# Mutating a minibinder against an ArsR/SmtB transcription factor

The binder covered a largely helical, hydrophobic surface formed by segments near both ends of its target, a metalloregulator ArsR/SmtB family transcription factor from Oscillibacter sp. Nothing was measured in a laboratory: all structures and outcomes were computed.

Target sequence: MIEQRQELNRVAGYFKVLSDCSRIRILTLLLNDEYCVNDLAACLGMSKSAVSHQLRILRSECLVKSHRVGKQVFYSISDTYVQETLTAGKKHILRYFGGGSNRNE

Starting binder, 78 residues: SDEEIKLLVYFFRVMSAAAEKVAENPELLPDRESIKELFKEIAERVRKEDGISEEEMELVLELSEDDALDLLDDIFGE

A model of the two together, with the target as the first chain:
């Protein structure tokens, strides 16, 4: 009972972290490569402060990690479940776009 | 695309709220029909907050009934 409740609350927190457009966009880029804040901001059209804010949240939830290369800090995915979760979710959404209609994408 | 991200965020918000609700009453886990009804209730509530159309909600619900359970199994291994 208590174990199941605690586990389900962790699941809820996990999905809550993933339920933000900015965080999903950051994580999607990090699936493919490491990035510093400046490059993430440039790729996403976000301010550096907004990107840094989201990275702090992602790091505090242990979804991303950082390391230093010279004077720059680079971020990468730290949790293999993040990769699986994003891939599965994208599969579901792609079925929606591919299975229901023709689109000009 | 932005549309895909919008729907993905919506999906995860529904999943998060559903997990919170089941955590309050874990007896729901074995009952897939009760979980499906919970999903529908939460999806309607979140739809209004996220600006999701009824058509988009119904599509996500259709996908979510099977895929949400599969995703939970994938994440937690049963």
């Amino acid at each position: 009972m208590i174990e199941q409740r605690q586990e389900l609350n962790r699941v809820a927190g996990y999905f809550k972290v993933l339920s933000d457009c900015s965080r999903i966009r950051i994580l999607t880029l990090l699936l493919n490569d490491e990035y510093c804040v400046n490059d993430l901001a440039a790729c996403l059209g976000m301010s550096k402060s907004a990107v840094s804010h989201q990275l702090r949240i992602l790091r505090s939830e242990c979804l991303v990690k950082s390391h230093r290369v010279g004077k720059q800090v680079f971020y990468s995915i730290s949790d293999t479940y993040v990769q699986e979760t994003l891939t599965a979710g994208k599969k579901h959404i792609l079925r929606y776009f591919g299975g229901g209609s023709n689109r000009n994408e | 695309s932005d549309e895909e991200i919008k729907l993905l965020v919506y999906f995860f918000r529904v999943m998060s709220a559903a997990a919170e609700k089941v955590a309050e009453n874990p007896e729901l886990l074995p009952d897939r029909e009760s979980i499906k009804e919970l999903f529908k209730e939460i999806a309607e509530r979140v739809r209004k907050e996220d600006g999701i159309s009824e058509e988009e909600m119904e599509l996500v619900l259709e996908l979510s009934e099977d895929d949400a359970l599969d995703l939970l199994d994938d994440i937690f291994g049963e």

Binder helix 1 ran from target I93 and F97, past I24 and F15, to target L8. Binder helix 3 lay alongside, touching target H92, Y96, F15 and V11. The starting design served as the initial running best.

## Trial 1

Versus the running best, the variant with L to Q at position 7, P to A at 26, L to E at 72 and F to W at 76 was probably a much weaker binder. No reliable complex emerged. Binder L72 had rested on target F15, where a charge may be unwelcome.

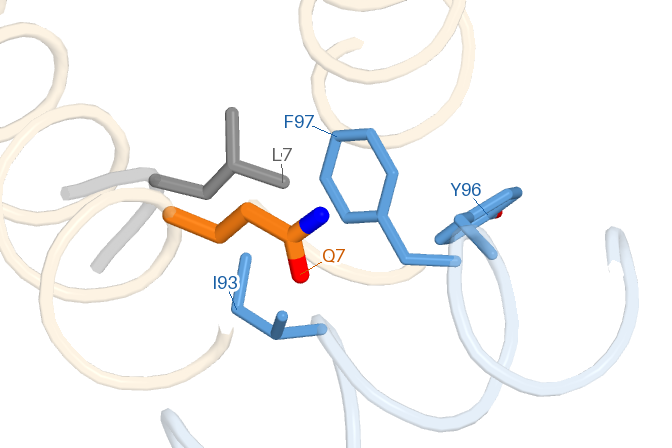
L to Q at position 7 near target I93, Y96 and F97, with the old side chain gray, the new one orange and target residues blue. These views use one predicted model apiece and draw its polar contacts as dashes; the text goes by what most predictions agree on, which may be fewer bonds.

## Trial 2

R to P at position 13, P to V at 26 and D to S at 67 produced weaker predicted binding, with no dependable placement. Proline can disrupt a helix, and serine could not reproduce binder D67's salt bridge with target R95. Either may have mattered.

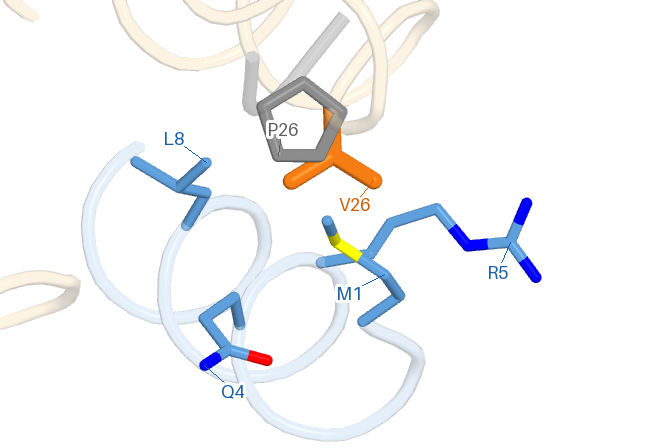
P to V at position 26 near target M1, Q4, R5 and L8.

## Trial 3

L to F at position 59 was predicted to preserve affinity. The leucine in helix 3 had touched target Y96, and the larger ring also reached H92 and I93. The added contact brought no evident benefit, and leucine stayed.

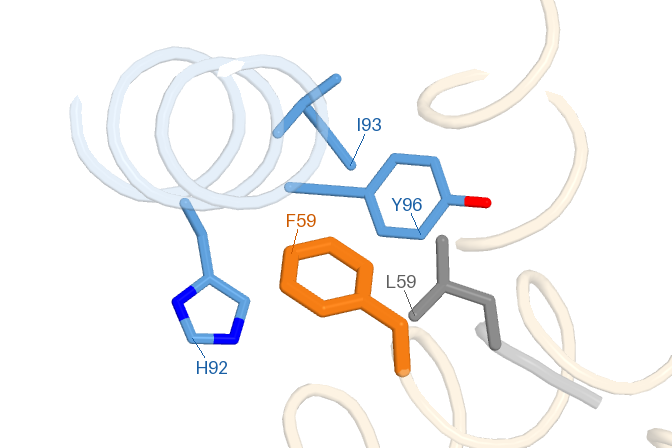
L to F at position 59 near target H92, I93 and Y96.

## Trial 4

I to L at position 5, F to Y at 12, S to V at 16 and F to W at 76 likely made a far poorer binder, which could not be placed reliably. Binder F12 had nestled among target F15, L18, S19 and I24, a mostly nonpolar site that may not suit a hydroxyl.

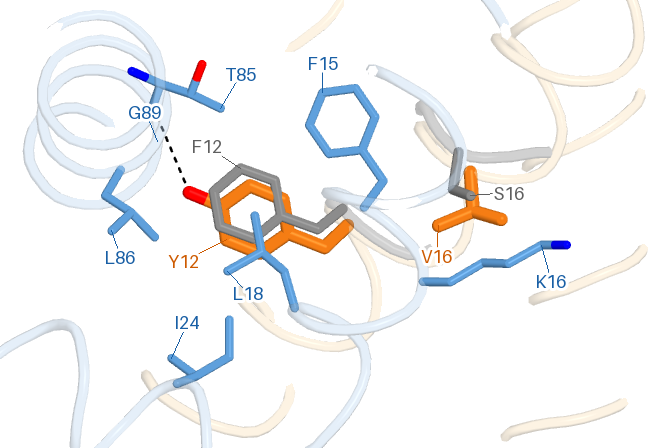
F to Y at position 12 and S to V at 16 near target F15, K16, L18 and I24.

## Trial 5

With F to D at position 12, M to Q at 15, L to Y at 63 and L to M at 72, the binder was predicted to underperform badly. Its placement was uncertain. Binder F12 and M15 had both covered target F15, so their polar replacements plausibly cost hydrophobic packing.

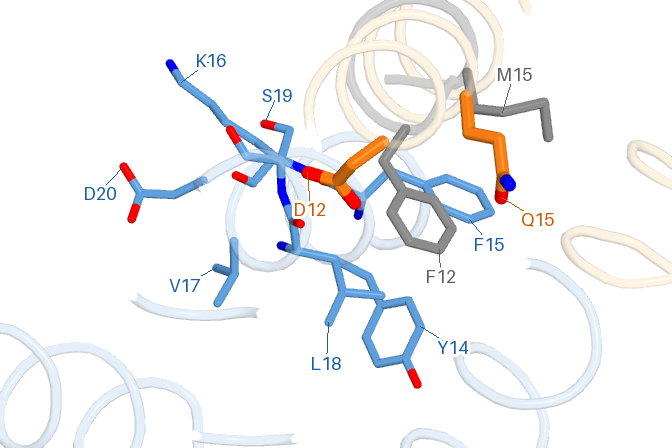
F to D at position 12 and M to Q at 15, laid onto the earlier design's pose, near target F15, L18 and S19.

## Trial 6

With R to N at position 13, S to V at 16 and A to D at 23 in place, modelled binding fell sharply, leaving no trustworthy complex. Valine could not keep binder S16's hydrogen bond to the target A12 backbone, and aspartate put charge where binder A23 had met target L8. Neither effect was isolated.

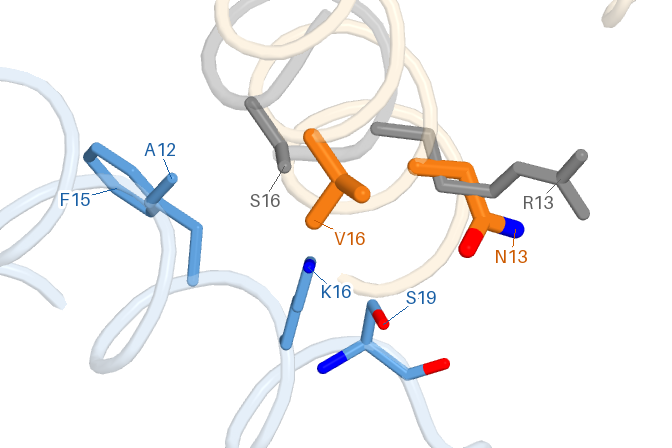
S to V at position 16 and R to N at 13 near target A12, F15, K16 and S19.

## Trial 7

The variant with E to K at position 4, F to I at 11, A to G at 19 and D to G at 67 was probably the weaker binder. Binder K4 added contact with target L94, and I11 with target I93. However, the glycines gave up packing on target V11 and A12 and polar bonds to H92 and R95, and may have loosened their helices.

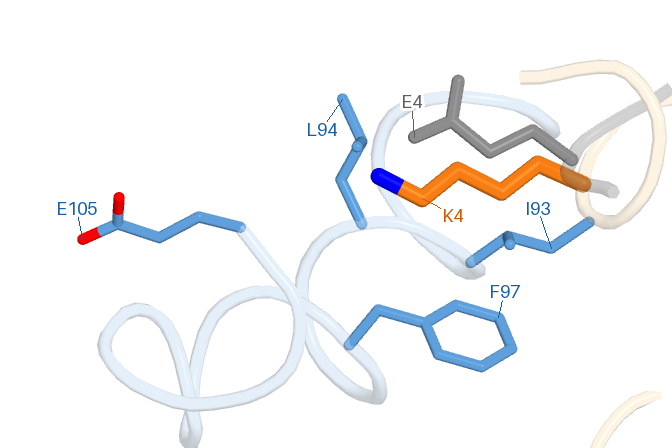
E to K at position 4 near target I93, L94, F97 and E105.

## Trial 8

E to R at position 3 produced much tighter predicted binding and became the running best. The glutamate had sat near the like charge of target E105. Arginine made no lasting contact, suggesting relief of repulsion rather than a new bond. Binder L8 also gained target I24 and L86, and binder F11 gained T85. Helix 3 repacked, with binder L72 and I75 leaving target F15, and F76 leaving V11.

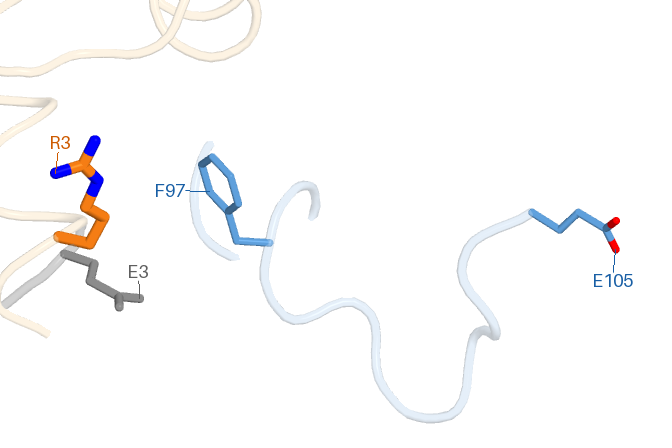
E to R at position 3 near target F97 and E105.

## Trial 9

I to V at position 75 was predicted to leave affinity about unchanged. The shorter side chain lost target Q4 but kept E7 and L8, so the extra reach appeared dispensable. Isoleucine was retained.

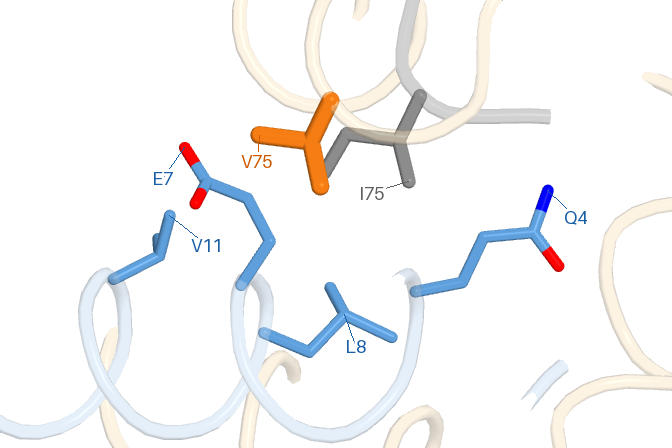
I to V at position 75 near target Q4, E7, L8 and V11.

## Trial 10

V to L at position 9, M to Y at 15, L to G at 59 and I to E at 75 likely gave a much poorer binder, with no credible placement. Leucine may have crowded the target S19 to I24 stretch that binder V9 had fitted. Glycine also removed the side chain covering target H92, I93 and Y96.

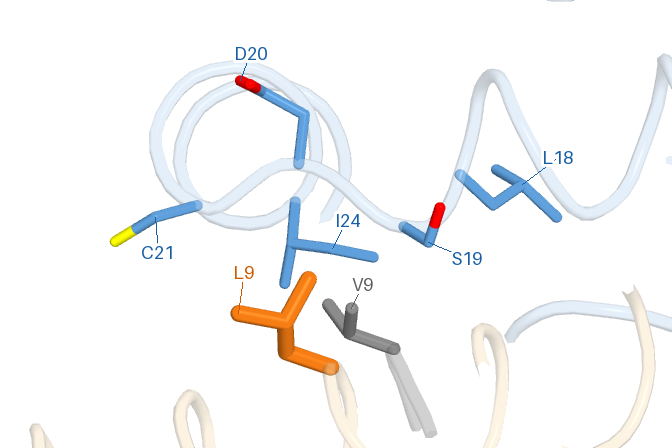
V to L at position 9 near target S19, D20, C21 and I24.

## Trial 11

With D to Q at position 2, the binder was computed to fall far short of the running best. The aspartate had formed a salt bridge with target R25, whereas neutral glutamine found no stable partner. As the only mutation, it suggested that negative charge mattered here.

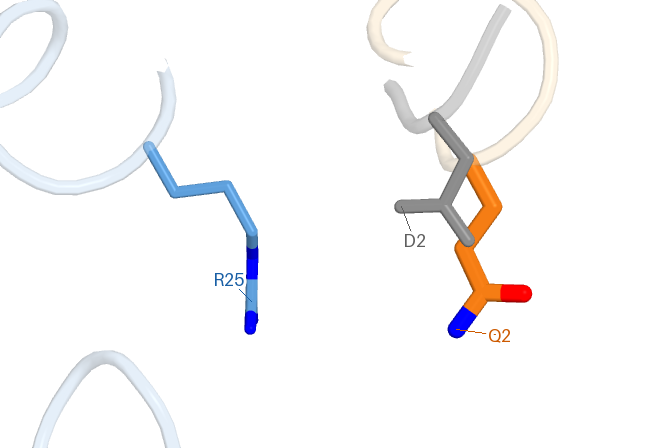
D to Q at position 2 near target R25.

## Trial 12

With F to Y at position 12, E to R at 62 and F to W at 76 in place, predicted binding dropped steeply. Tyrosine lost the ring's contacts with target T85 and L86, and arginine lost the hydrogen bond to target H92. Tryptophan kept target Q4 and L8, making the other two mutations the likelier causes.

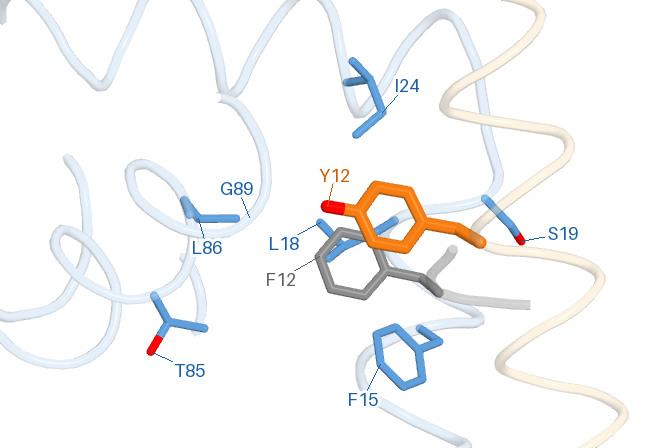
F to Y at position 12 near target F15, L18, I24, T85 and L86.

## Trial 13

The variant with F to V at position 12, E to V at 55 and D to I at 67 was probably weaker than the running best. Binder V12 no longer reached target I24, T85 or L86, and binder I67 lost the hydrogen bond to target Y81. New contact between binder V55 and target Y96 apparently did not compensate.

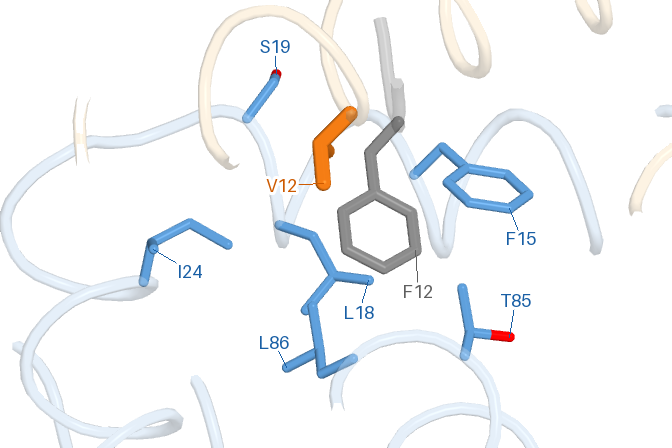
F to V at position 12 near target F15, L18, I24, T85 and L86.

## Trial 14

L to Q at position 8, R to L at 13, E to I at 55 and E to Q at 62 produced far weaker modelled binding. Binder Q8 withdrew from target I24, L86 and G89, as might be expected of a polar group at a hydrophobic site. Binder position 62 also lost its hydrogen bond to target H92.

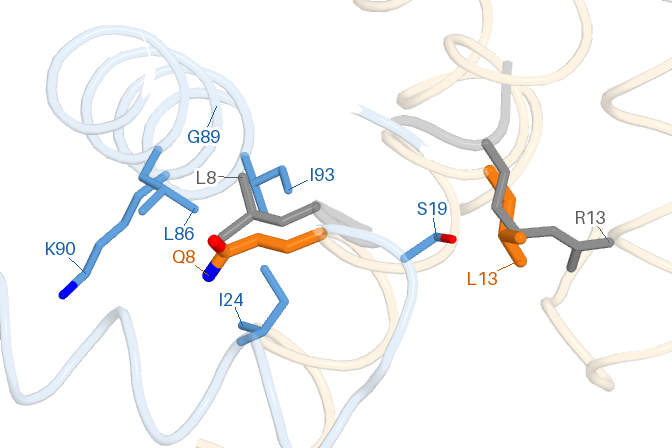
L to Q at position 8 and R to L at 13 near target S19, I24, L86 and I93.

## Trial 15

P to W at position 26 was predicted to reduce affinity greatly. Both residues touched target M1, so local contacts did not explain this. Binder L8 lost target L86 and I93, and binder F11 lost T85, perhaps because replacing the rigid loop proline shifted helix 1.

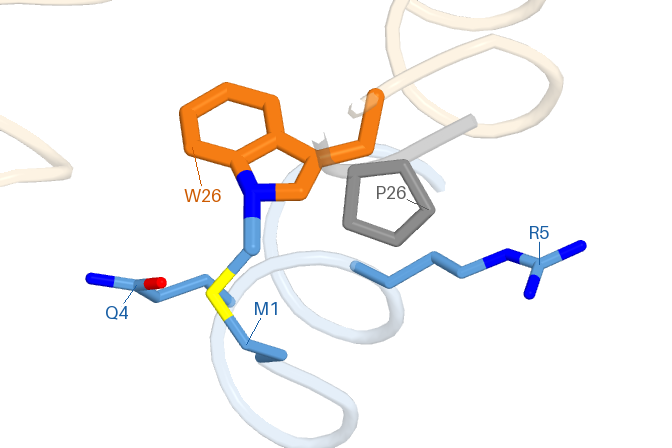
P to W at position 26 near target M1, Q4 and R5.

## Trial 16

E to V at position 4, A to L at 23 and L to M at 63 likely made a better binder, and this became the running best. Binder position 4 traded target I93 for K90 and L94, whose aliphatic portions suit valine. Binder L23 kept the backbone hydrogen bond to target R5 and added packing on R5 and N9, while M63 stayed on target H92. No single mutation could be credited.

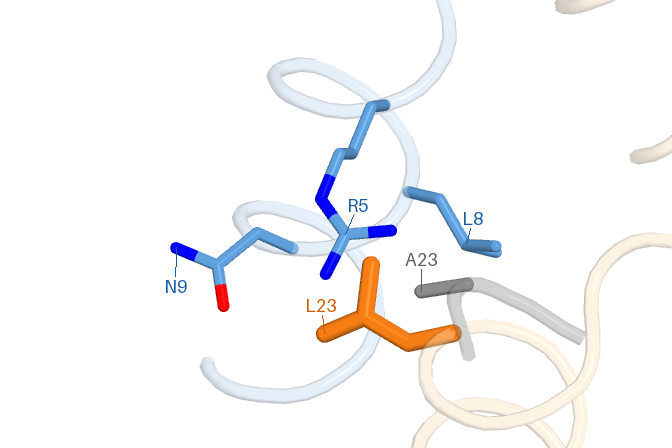
A to L at position 23 near target R5, L8 and N9.

## Trial 17

With L to F at position 7, F to L at 12, E to R at 56 and I to F at 75, the binder was predicted to underperform severely and had no reliable placement. Leucine may have underfilled the site between target F15 and L86, while binder F7 may have crowded target I93 and F97.

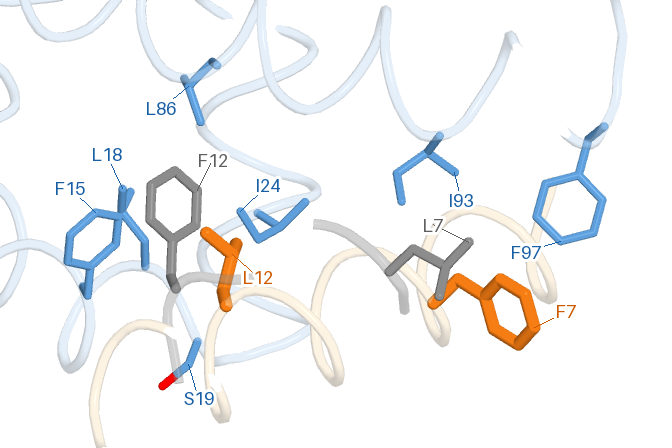
F to L at position 12 and L to F at 7 near target F15, L86, I93 and F97.

## Trial 18

With R to K at position 13, S to A at 16, L to A at 23 and L to I at 71 in place, predicted binding rose, and all four were kept. Binder F12 and K13 gained backbone hydrogen bonds to target S19, and binder E20 met target K16. Helix-favoring A16 still touched target F15 and K16, and binder I71 kept target V11 and F15. The gain came despite losing the serine's hydrogen bond and L23's extra packing, so neither appeared essential.

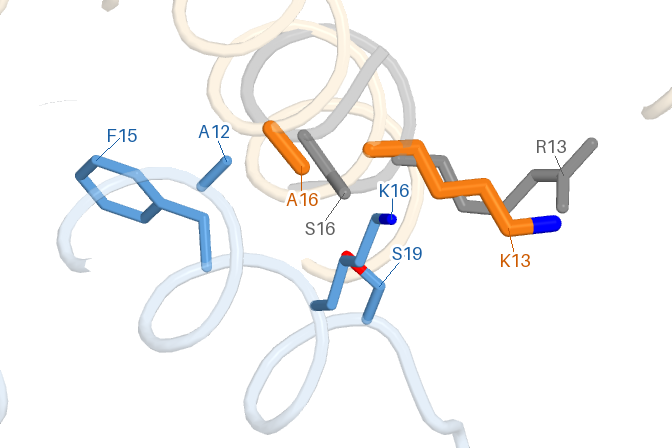
S to A at position 16 and R to K at 13 near target A12, F15, K16 and S19.

## What the predictions favor

The design from trial 18 was the overall best, with a confidently modelled interface and far stronger predicted binding than the start. It carried R3, V4, K13, A16, M63 and I71.

Final sequence: SDRVIKLLVYFFKVMAAAAEKVAENPELLPDRESIKELFKEIAERVRKEDGISEEEMELVLEMSEDDALDILDDIFGE

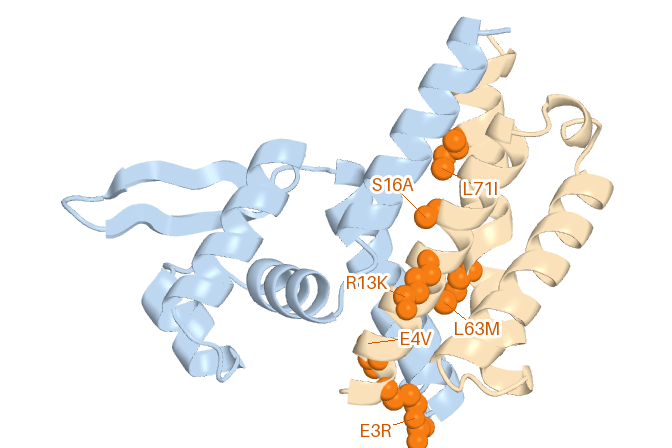
The final complex, with the target pale blue, the binder pale orange and side chains that differ from the start as orange spheres.

The predictions favored a hydrophobic helix 1, with binder I5, L8, V9 and F12 around target I24, and L8 and F12 reaching L86. Every variant replacing binder F12 fared worse, although each carried other mutations. Binder M15 and a small residue at 16 suited target F15. On helix 3, nonpolar residues at 59 and 63 covered target H92 and I93, D67 hydrogen-bonded to target Y81, and position 75 tolerated valine.

Single mutations gave the clearest guidance: arginine over glutamate at binder position 3, near target E105; proline over tryptophan at 26; and aspartate over glutamine at 2, although its salt bridge with target R25 was not seen in the final model. Less certainly, the predictions argued against polar residues on the hydrophobic face, valine at 16, and new glycines or prolines within the helices.